Side-chain replacements in a nanobody against a phosphopantetheine-binding protein

The surface covered by the nanobody was a patch of helices and loops on a phosphopantetheine-binding protein from Verrucomicrobiae, where hydrophobic side chains lay among acidic ones. All structures and binding effects described here were predicted by computation, and none was measured.

Target sequence: MTQSLSEVEAVVRPHLKLLSPEDTLTPEQSLGEAGLDSMASIDLLLDLEERFGVTIDDDNLTENSFATLAEIQNLIELSR

Starting nanobody: QVQLQESGGGLVQPGGSLRLSCAASGRTAGVYTMGWFRQAPGKGREFVASISWRSGRTDYTDSVKGRFTISRDNAKNTMYLQMNNLKPEDTATYYCARALPFYNIRDESNIDHWGQGTQVTVSS

The two are predicted to dock like this:
């Protein structure tokens, strides 16, 4: 089952320290510029696994895996 | 928050064996490529071995291949280095290290946490 971007966003948003609650987050928007750093990305990875019931393999990770909501959605699909 | 705790070092004769352990703590402890570096007196710190987070893929520097075996127990968040057929040139302080999964751990600049080190001395 493909996860919706709204479900992905709900898990991702708490990790974005520079994004206001009223800001729109587009699928291609840089999460790094929204405040997602490398350490937060590891916490996010665990949150994604727990929320979506997937196991993310380190072979599917790249430095760009957490760049955008769309990349995270793809990572989840690869981990099904 | 993250702590890397090495143990198992000591003095051993050439040809002997030691097993090093590195225990990691914290929620994200298991979500890293883990590895060992070593530093001999008067030299730079050099990569020894690594093991990836989930795939378990191992990597070794050439001088230890066939003699050292890296492993990890994800239930205990502990990494091991079994060192066999030890030589005087293996004498060093050995450091547990971790890197993000998508970074090359061989590059020391990618290490975000180091242990305090454990001494291995190989001497007759």
């Amino acid at each position: 089952m493909t996860q919706s971007l709204s479900e992905v966003e709900a898990v991702v948003r708490p990790h974005l320290k520079l994004l206001s609650p009223e800001d729109t987050l587009t699928p291609e928007q840089s999460l790094g510029e929204a405040g997602l750093d490398s350490m937060a990305s590891i916490d996010l990875l665990l949150d994604l696994e727990e929320r979506f019931g997937v196991t993310i393999d380190d072979d599917n990770l790249t430095e760009n895996s957490f760049a955008t909501l769309a990349e995270i959605q793809n990572l989840i699909e690869l981990s099904r | 928050q993250v702590q890397l705790q090495e143990s198992g070092g000591g003095l051993v004769q050439p040809g002997g064996s030691l097993r090093l352990s590195c225990a990691a703590s914290g929620r994200t402890a298991g979500v890293y490529t883990m590895g060992w570096f070593r530093q001999a007196p008067g030299k730079g710190r050099e990569f020894v071995a690594s093991i990836s987070w989930r795939s378990g893929r191992t990597d070794y520097t050439d001088s230890v291949k066939g003699r050292f075996t890296i492993s990890r127990d994800n239930a205990k968040n502990t990494m091991y280095l079994q060192m066999n057929n030890l030589k005087p040139e293996d004498t060093a302080t050995y450091y547990c290290a971790r890197a993000l999964p998508f970074y090359n751990i061989r590059d020391e600049s990618n290490i975000d946490h180091w242990g305090q080190g454990t001494q291995v001395t190989v001497s007759s």

Numbering ran sequentially along each chain, not by an antibody scheme. Initially, the binder's CDR1 loop covered target Ile42 and Leu46, CDR2 faced target Glu49, Asp58 and Asp59, and CDR3 rested on target Ile42, Leu61 and Glu63.

Replacing binder Val31 with Met, Trp53 with Met, Arg54 with Tyr and Arg57 with His made predicted binding far inferior to that of the start. Val31 and Trp53 had supplied nonpolar packing, while the arginines had formed salt bridges with target Glu49 and Asp59. No reliable pose emerged. Losing positive charge against an acidic surface was a plausible cause, though no replacement was isolated.

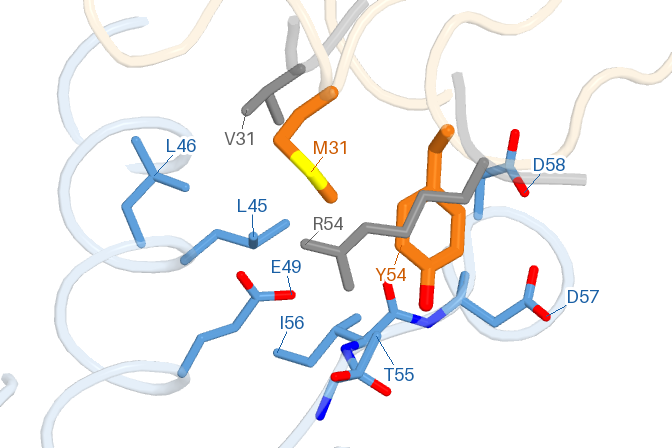
Arg54 to Tyr and Val31 to Met, overlaid on the earlier pose near target Leu46 and Glu49, with old side chains gray, new ones orange and target residues blue. Only one of the repeated predictions is pictured each time, with dashes for its possible hydrogen bonds; only those that persist from model to model count as bonds in the text.

The variant combining Val31 to Ile, Tyr32 to Asp, Ser55 to Ala and Arg98 to Gly was predicted to bind worse than the start. Val31 and Tyr32 had touched target Ile42, Ser55 had hydrogen-bonded to target Asp58, and Arg98 had made no steady contact. The new placement was uncertain, but a carboxylate beside a hydrophobic residue, or the missing serine hydroxyl, could have hurt.

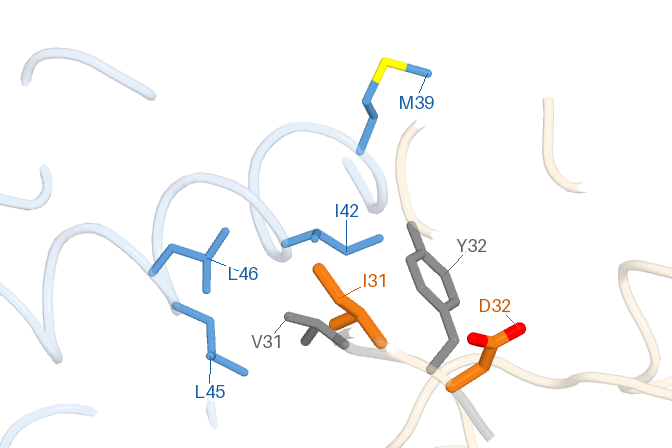
Val31 to Ile and Tyr32 to Asp near target Ile42 and Leu46.

For Arg54 to Lys in CDR2, computed affinity declined. Arginine had paired with target Glu49, lain against Thr55 and hydrogen-bonded to the Ile56 backbone. Lysine kept the charge but gave no dependable pose, suggesting that reach or hydrogen-bond geometry also mattered in this version of the loop.

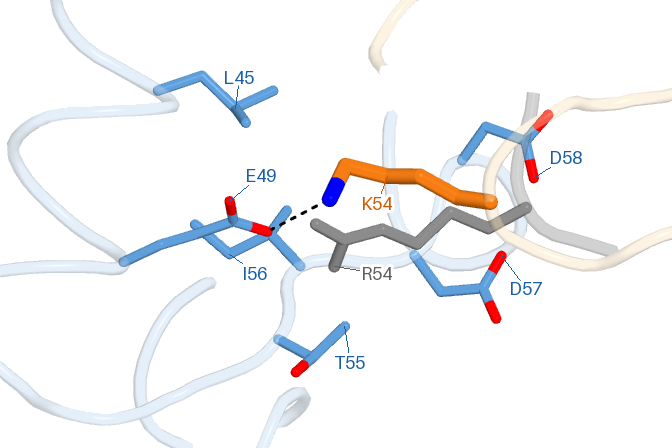
Arg54 to Lys near target Glu49 and Ile56.

Taken alone, Thr28 to Ile in CDR1 was expected to bind far less tightly than the start. Threonine had rested on target Ile42 and Leu46, seemingly suitable neighbours for isoleucine. The variant could not be placed confidently, and those contacts did not explain the loss.

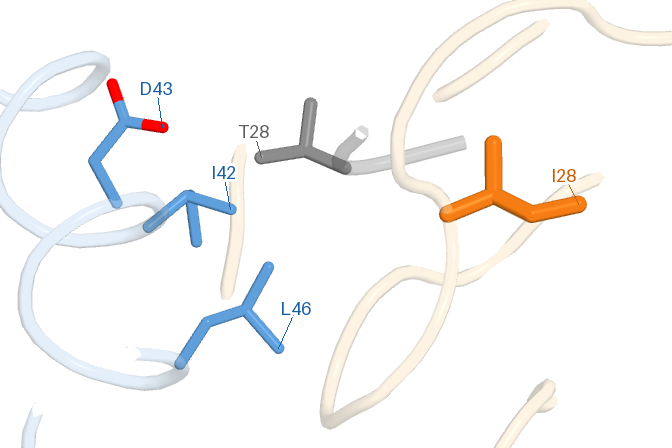
Thr28 to Ile, overlaid on the earlier pose near target Ile42, Asp43 and Leu46.

For Ala29 to Phe, Ser52 to Lys, Trp53 to Leu and Arg54 to Lys together, the model expected binding to rise, and this became the best design so far. Lys52 exchanged serine's hydrogen bond to target Asp58 for packing there and a salt bridge with Asp59. Lys54 retained the links to target Glu49 and Ile56. Leu53 gave up tryptophan's packing on target Leu45 and Leu61, and position 29 still made no steady contact. The added charge may have helped, but credit could not be assigned. Since Lys54 alone had been unfavorable, its companions apparently offset or altered its effect.

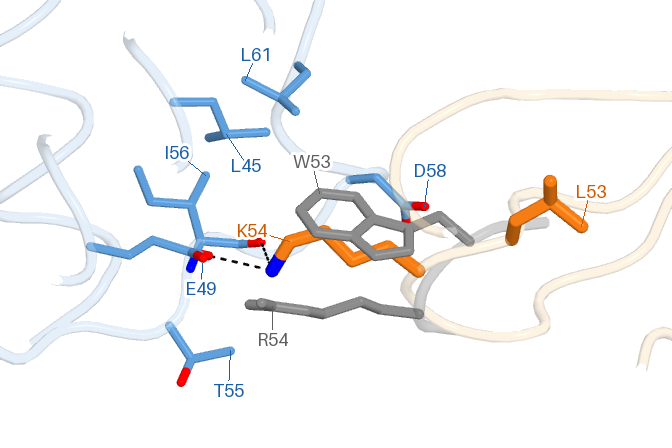
Arg54 to Lys and Trp53 to Leu near target Leu45, Glu49 and Asp58.

Binding was next modelled for Phe102 to Trp in CDR3, and the result was a gain over the best design so far. Phenylalanine had contacted target Leu61, Thr62 and Phe66. The larger indole kept these and also packed against target Ser38, Ile42 and Glu63, although a backbone hydrogen bond to Glu63 disappeared. Fuller coverage of this partly hydrophobic patch probably explained the gain, and Trp102 was carried forward.

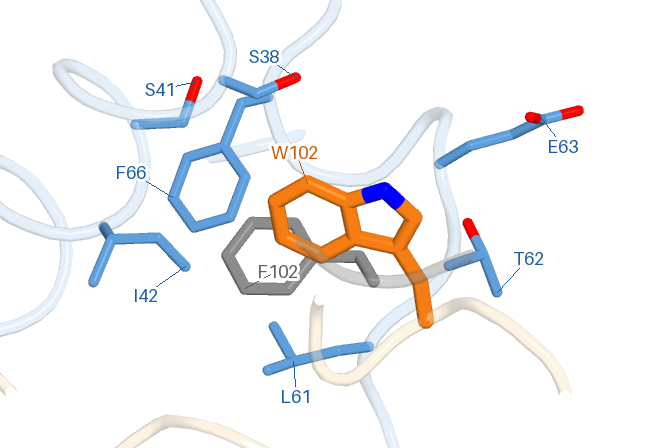
Phe102 to Trp among target Ser38, Ile42, Leu61 and Phe66.

In terms of predicted binding, Lys52 to Arg left the binder on par with the best design so far. Arginine kept the salt bridge to target Asp59 and added one to Asp58, while binder Lys54 lost its backbone hydrogen bond to that residue. These changes may have cancelled, and lysine stayed.

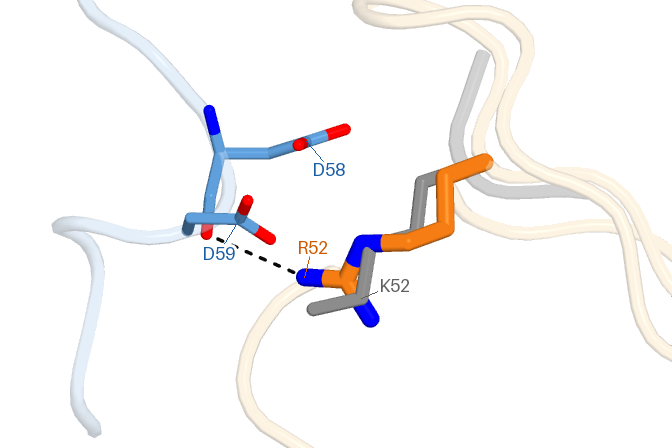
Lys52 to Arg beside target Asp58 and Asp59.

The variant with Arg27 to Ile, Val31 to Phe, Tyr32 to Phe and Trp102 to Arg bound far worse in the model. It removed both the Arg27 salt bridge to target Asp43 and the broadly packed indole. Either could have mattered, but there was no trustworthy pose to inspect.

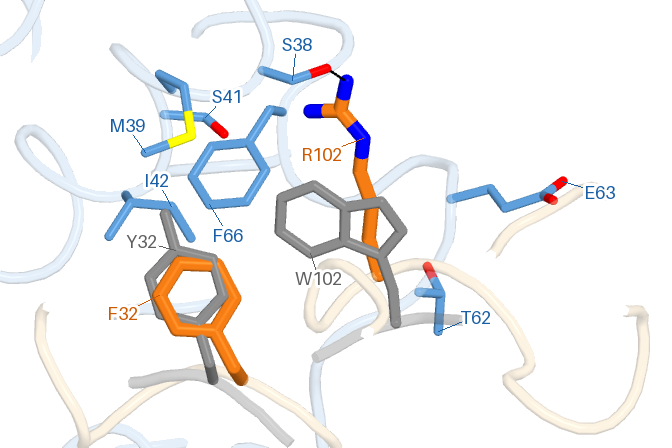
Trp102 to Arg and Tyr32 to Phe near target Ile42, Glu63 and Phe66.

For Ser55 to Asn in CDR2, predicted affinity held steady. Serine had hydrogen-bonded to target Asp58, whereas asparagine bonded to the flanking Asp57 and Asp59, and binder Lys52 lost its salt bridge. This looked like an even exchange of polar contacts, and serine was retained.

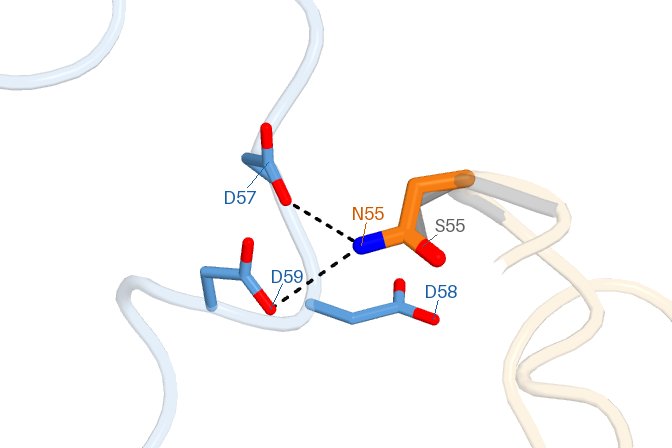
Ser55 to Asn beside target Asp57, Asp58 and Asp59.

Taken together, Thr28 to Ile, Val31 to Tyr, Tyr32 to Gln and Ser55 to Pro were expected to leave binding far weaker than in the best design so far. The three CDR1 residues had all touched target Ile42, and proline lacked the hydroxyl and backbone NH that serine could offer target Asp58. The pose was unresolved. Ile28 had already been damaging alone and may have contributed again.

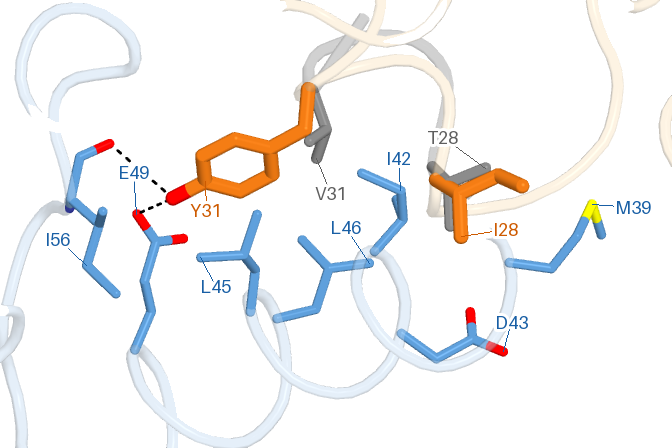
Val31 to Tyr and Thr28 to Ile near target Ile42 and Leu46.

For Arg57 to Asn in CDR2, the model expected binding to hold. A salt bridge and packing with target Asp59 gave way to a hydrogen bond, which apparently sufficed. The replacement was not adopted.

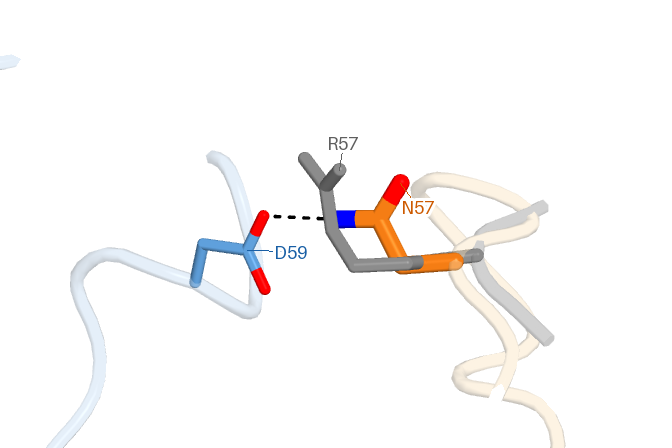
Arg57 to Asn beside target Asp59.

When Pro101 to Asn in CDR3 was examined, the result was a loss of predicted binding. Proline had lain against target Ile42 and Leu61, but asparagine reached only Ile42. Binder Leu100 also lost its packing, and Lys52 its salt bridge. The rigid, nonpolar ring may have both covered the hydrophobic surface and held the loop in shape.

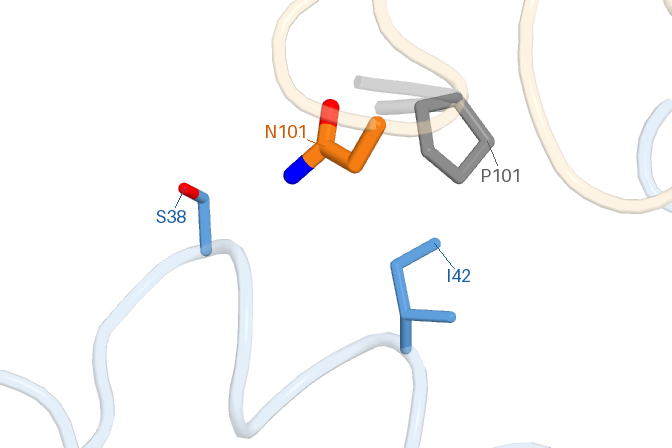
Pro101 to Asn near target Ser38 and Ile42, with the old binder overlaid on the new pose.

Combining Arg27 to Tyr, Thr28 to Ser, Pro101 to Ile and Tyr103 to Arg made computed binding far inferior to that of the best design so far. Tyr103 had only grazed target Glu63, and Thr28 had touched target Ile42. Removing the Arg27 salt bridge or the proline ring seemed a likelier cause, but the effects were inseparable and no convincing pose formed.

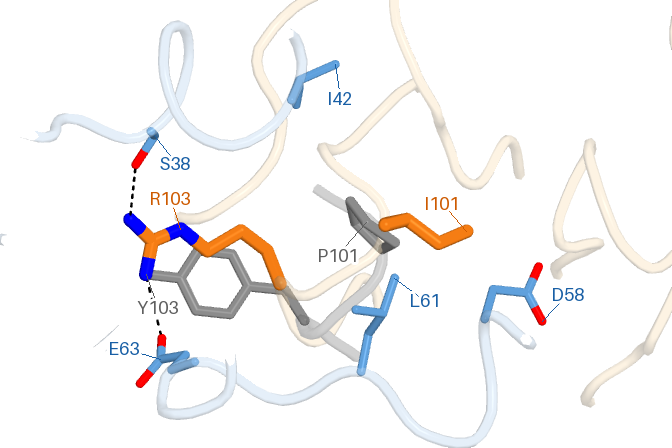
Pro101 to Ile and Tyr103 to Arg near target Ile42, Leu61 and Glu63.

The Thr28 to Arg variant was predicted to bind better and became the best design so far. Where threonine had touched only target Ile42, arginine packed against Ile42 and Leu46 and formed a salt bridge with Asp43. Binder Arg57 also gained a salt bridge to target Asp57. A flexible nonpolar stem with a charged tip probably suited this border between hydrophobic and acidic surface in a way that branched, uncharged isoleucine had not.

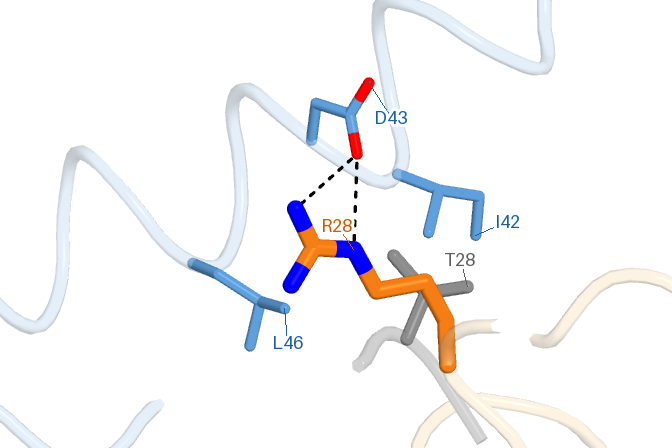
Thr28 to Arg beside target Ile42, Asp43 and Leu46.

For Lys54 to Ala, modelled affinity declined sharply. A methyl group could supply neither the salt bridge to target Glu49 nor the hydrogen bond to the Ile56 backbone, and the binder had no well-defined placement. A long, positive side chain appeared important here.

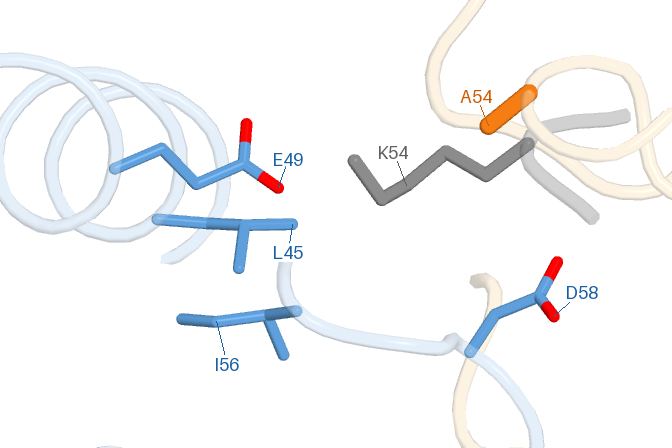
Lys54 to Ala near target Glu49 and Ile56.

On its own, the Leu53 to His variant was expected to bind far less tightly than the best design so far. Leucine had merely brushed target Asp58, and histidine made a backbone hydrogen bond to it, so local contacts did not explain the drop. In CDR1, however, Arg27 lost its salt bridge, Val31 left target Leu46, and Tyr32 left target Ile42. The replacement may have shifted how the whole binder sat.

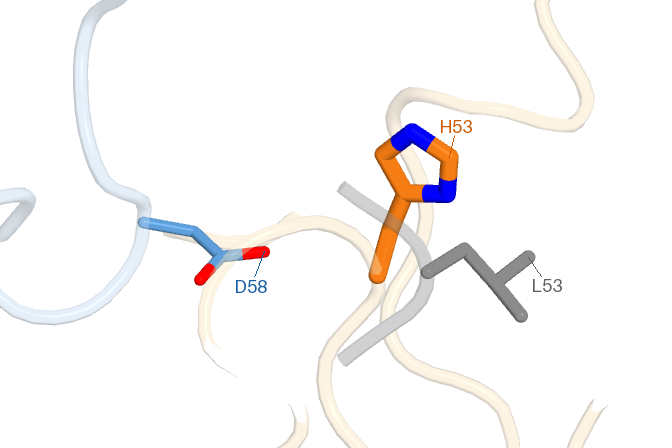
Leu53 to His beside target Asp58.

For Arg57 to Ser, the model expected binding to stay about the same, and arginine was kept. Salt bridges with target Asp57 and Asp59 gave way to a hydrogen bond with Asp59. As with asparagine, the charge seemed dispensable, perhaps because binder Lys52 already paired with that aspartate.

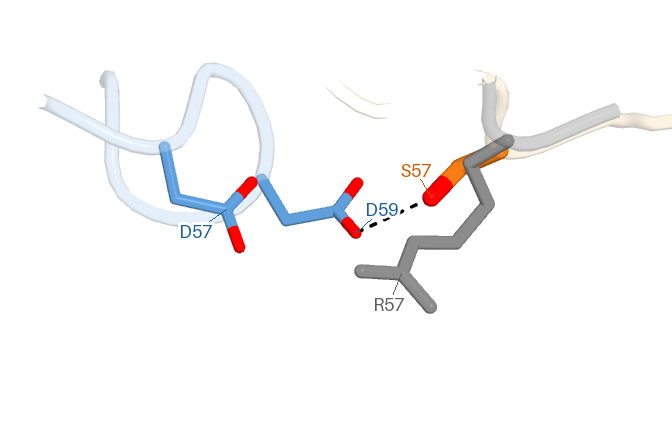
Arg57 to Ser beside target Asp57 and Asp59.

The best design overall carried Thr28 to Arg, Ala29 to Phe, Ser52 to Lys, Trp53 to Leu, Arg54 to Lys and Phe102 to Trp. It was predicted to bind far better than the start, with a confidently modelled interface.

Final nanobody: QVQLQESGGGLVQPGGSLRLSCAASGRRFGVYTMGWFRQAPGKGREFVASIKLKSGRTDYTDSVKGRFTISRDNAKNTMYLQMNNLKPEDTATYYCARALPWYNIRDESNIDHWGQGTQVTVSS

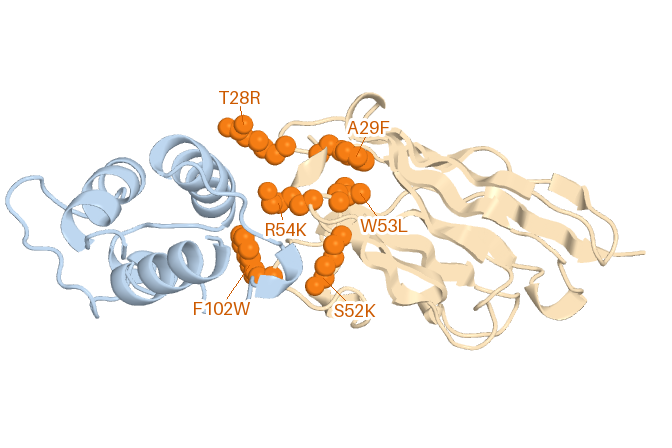
The final complex, with the target pale blue, the binder pale orange and side chains that differ from the start as orange spheres.

The predictions favored a binder that covered target Ile42, Leu46, Leu61 and Phe66 with nonpolar groups and met the surrounding acids with positive charge. In CDR3, that meant a large aromatic at 102 and proline at 101. In CDR1, it meant arginine at 28, joining Arg27 at target Asp43, with Val31 and Tyr32 on the hydrophobic patch. In CDR2, it meant a long cation at 54 for target Glu49, with either lysine or arginine at 52 for target Asp59, while neutral hydrogen-bonding side chains sufficed at 55 and 57. The predictions disfavored isoleucine at 28, histidine at 53, alanine at 54 and asparagine at 101, along with Arg54 to Lys on its own and every tested combination that replaced several CDR1 contact residues at once.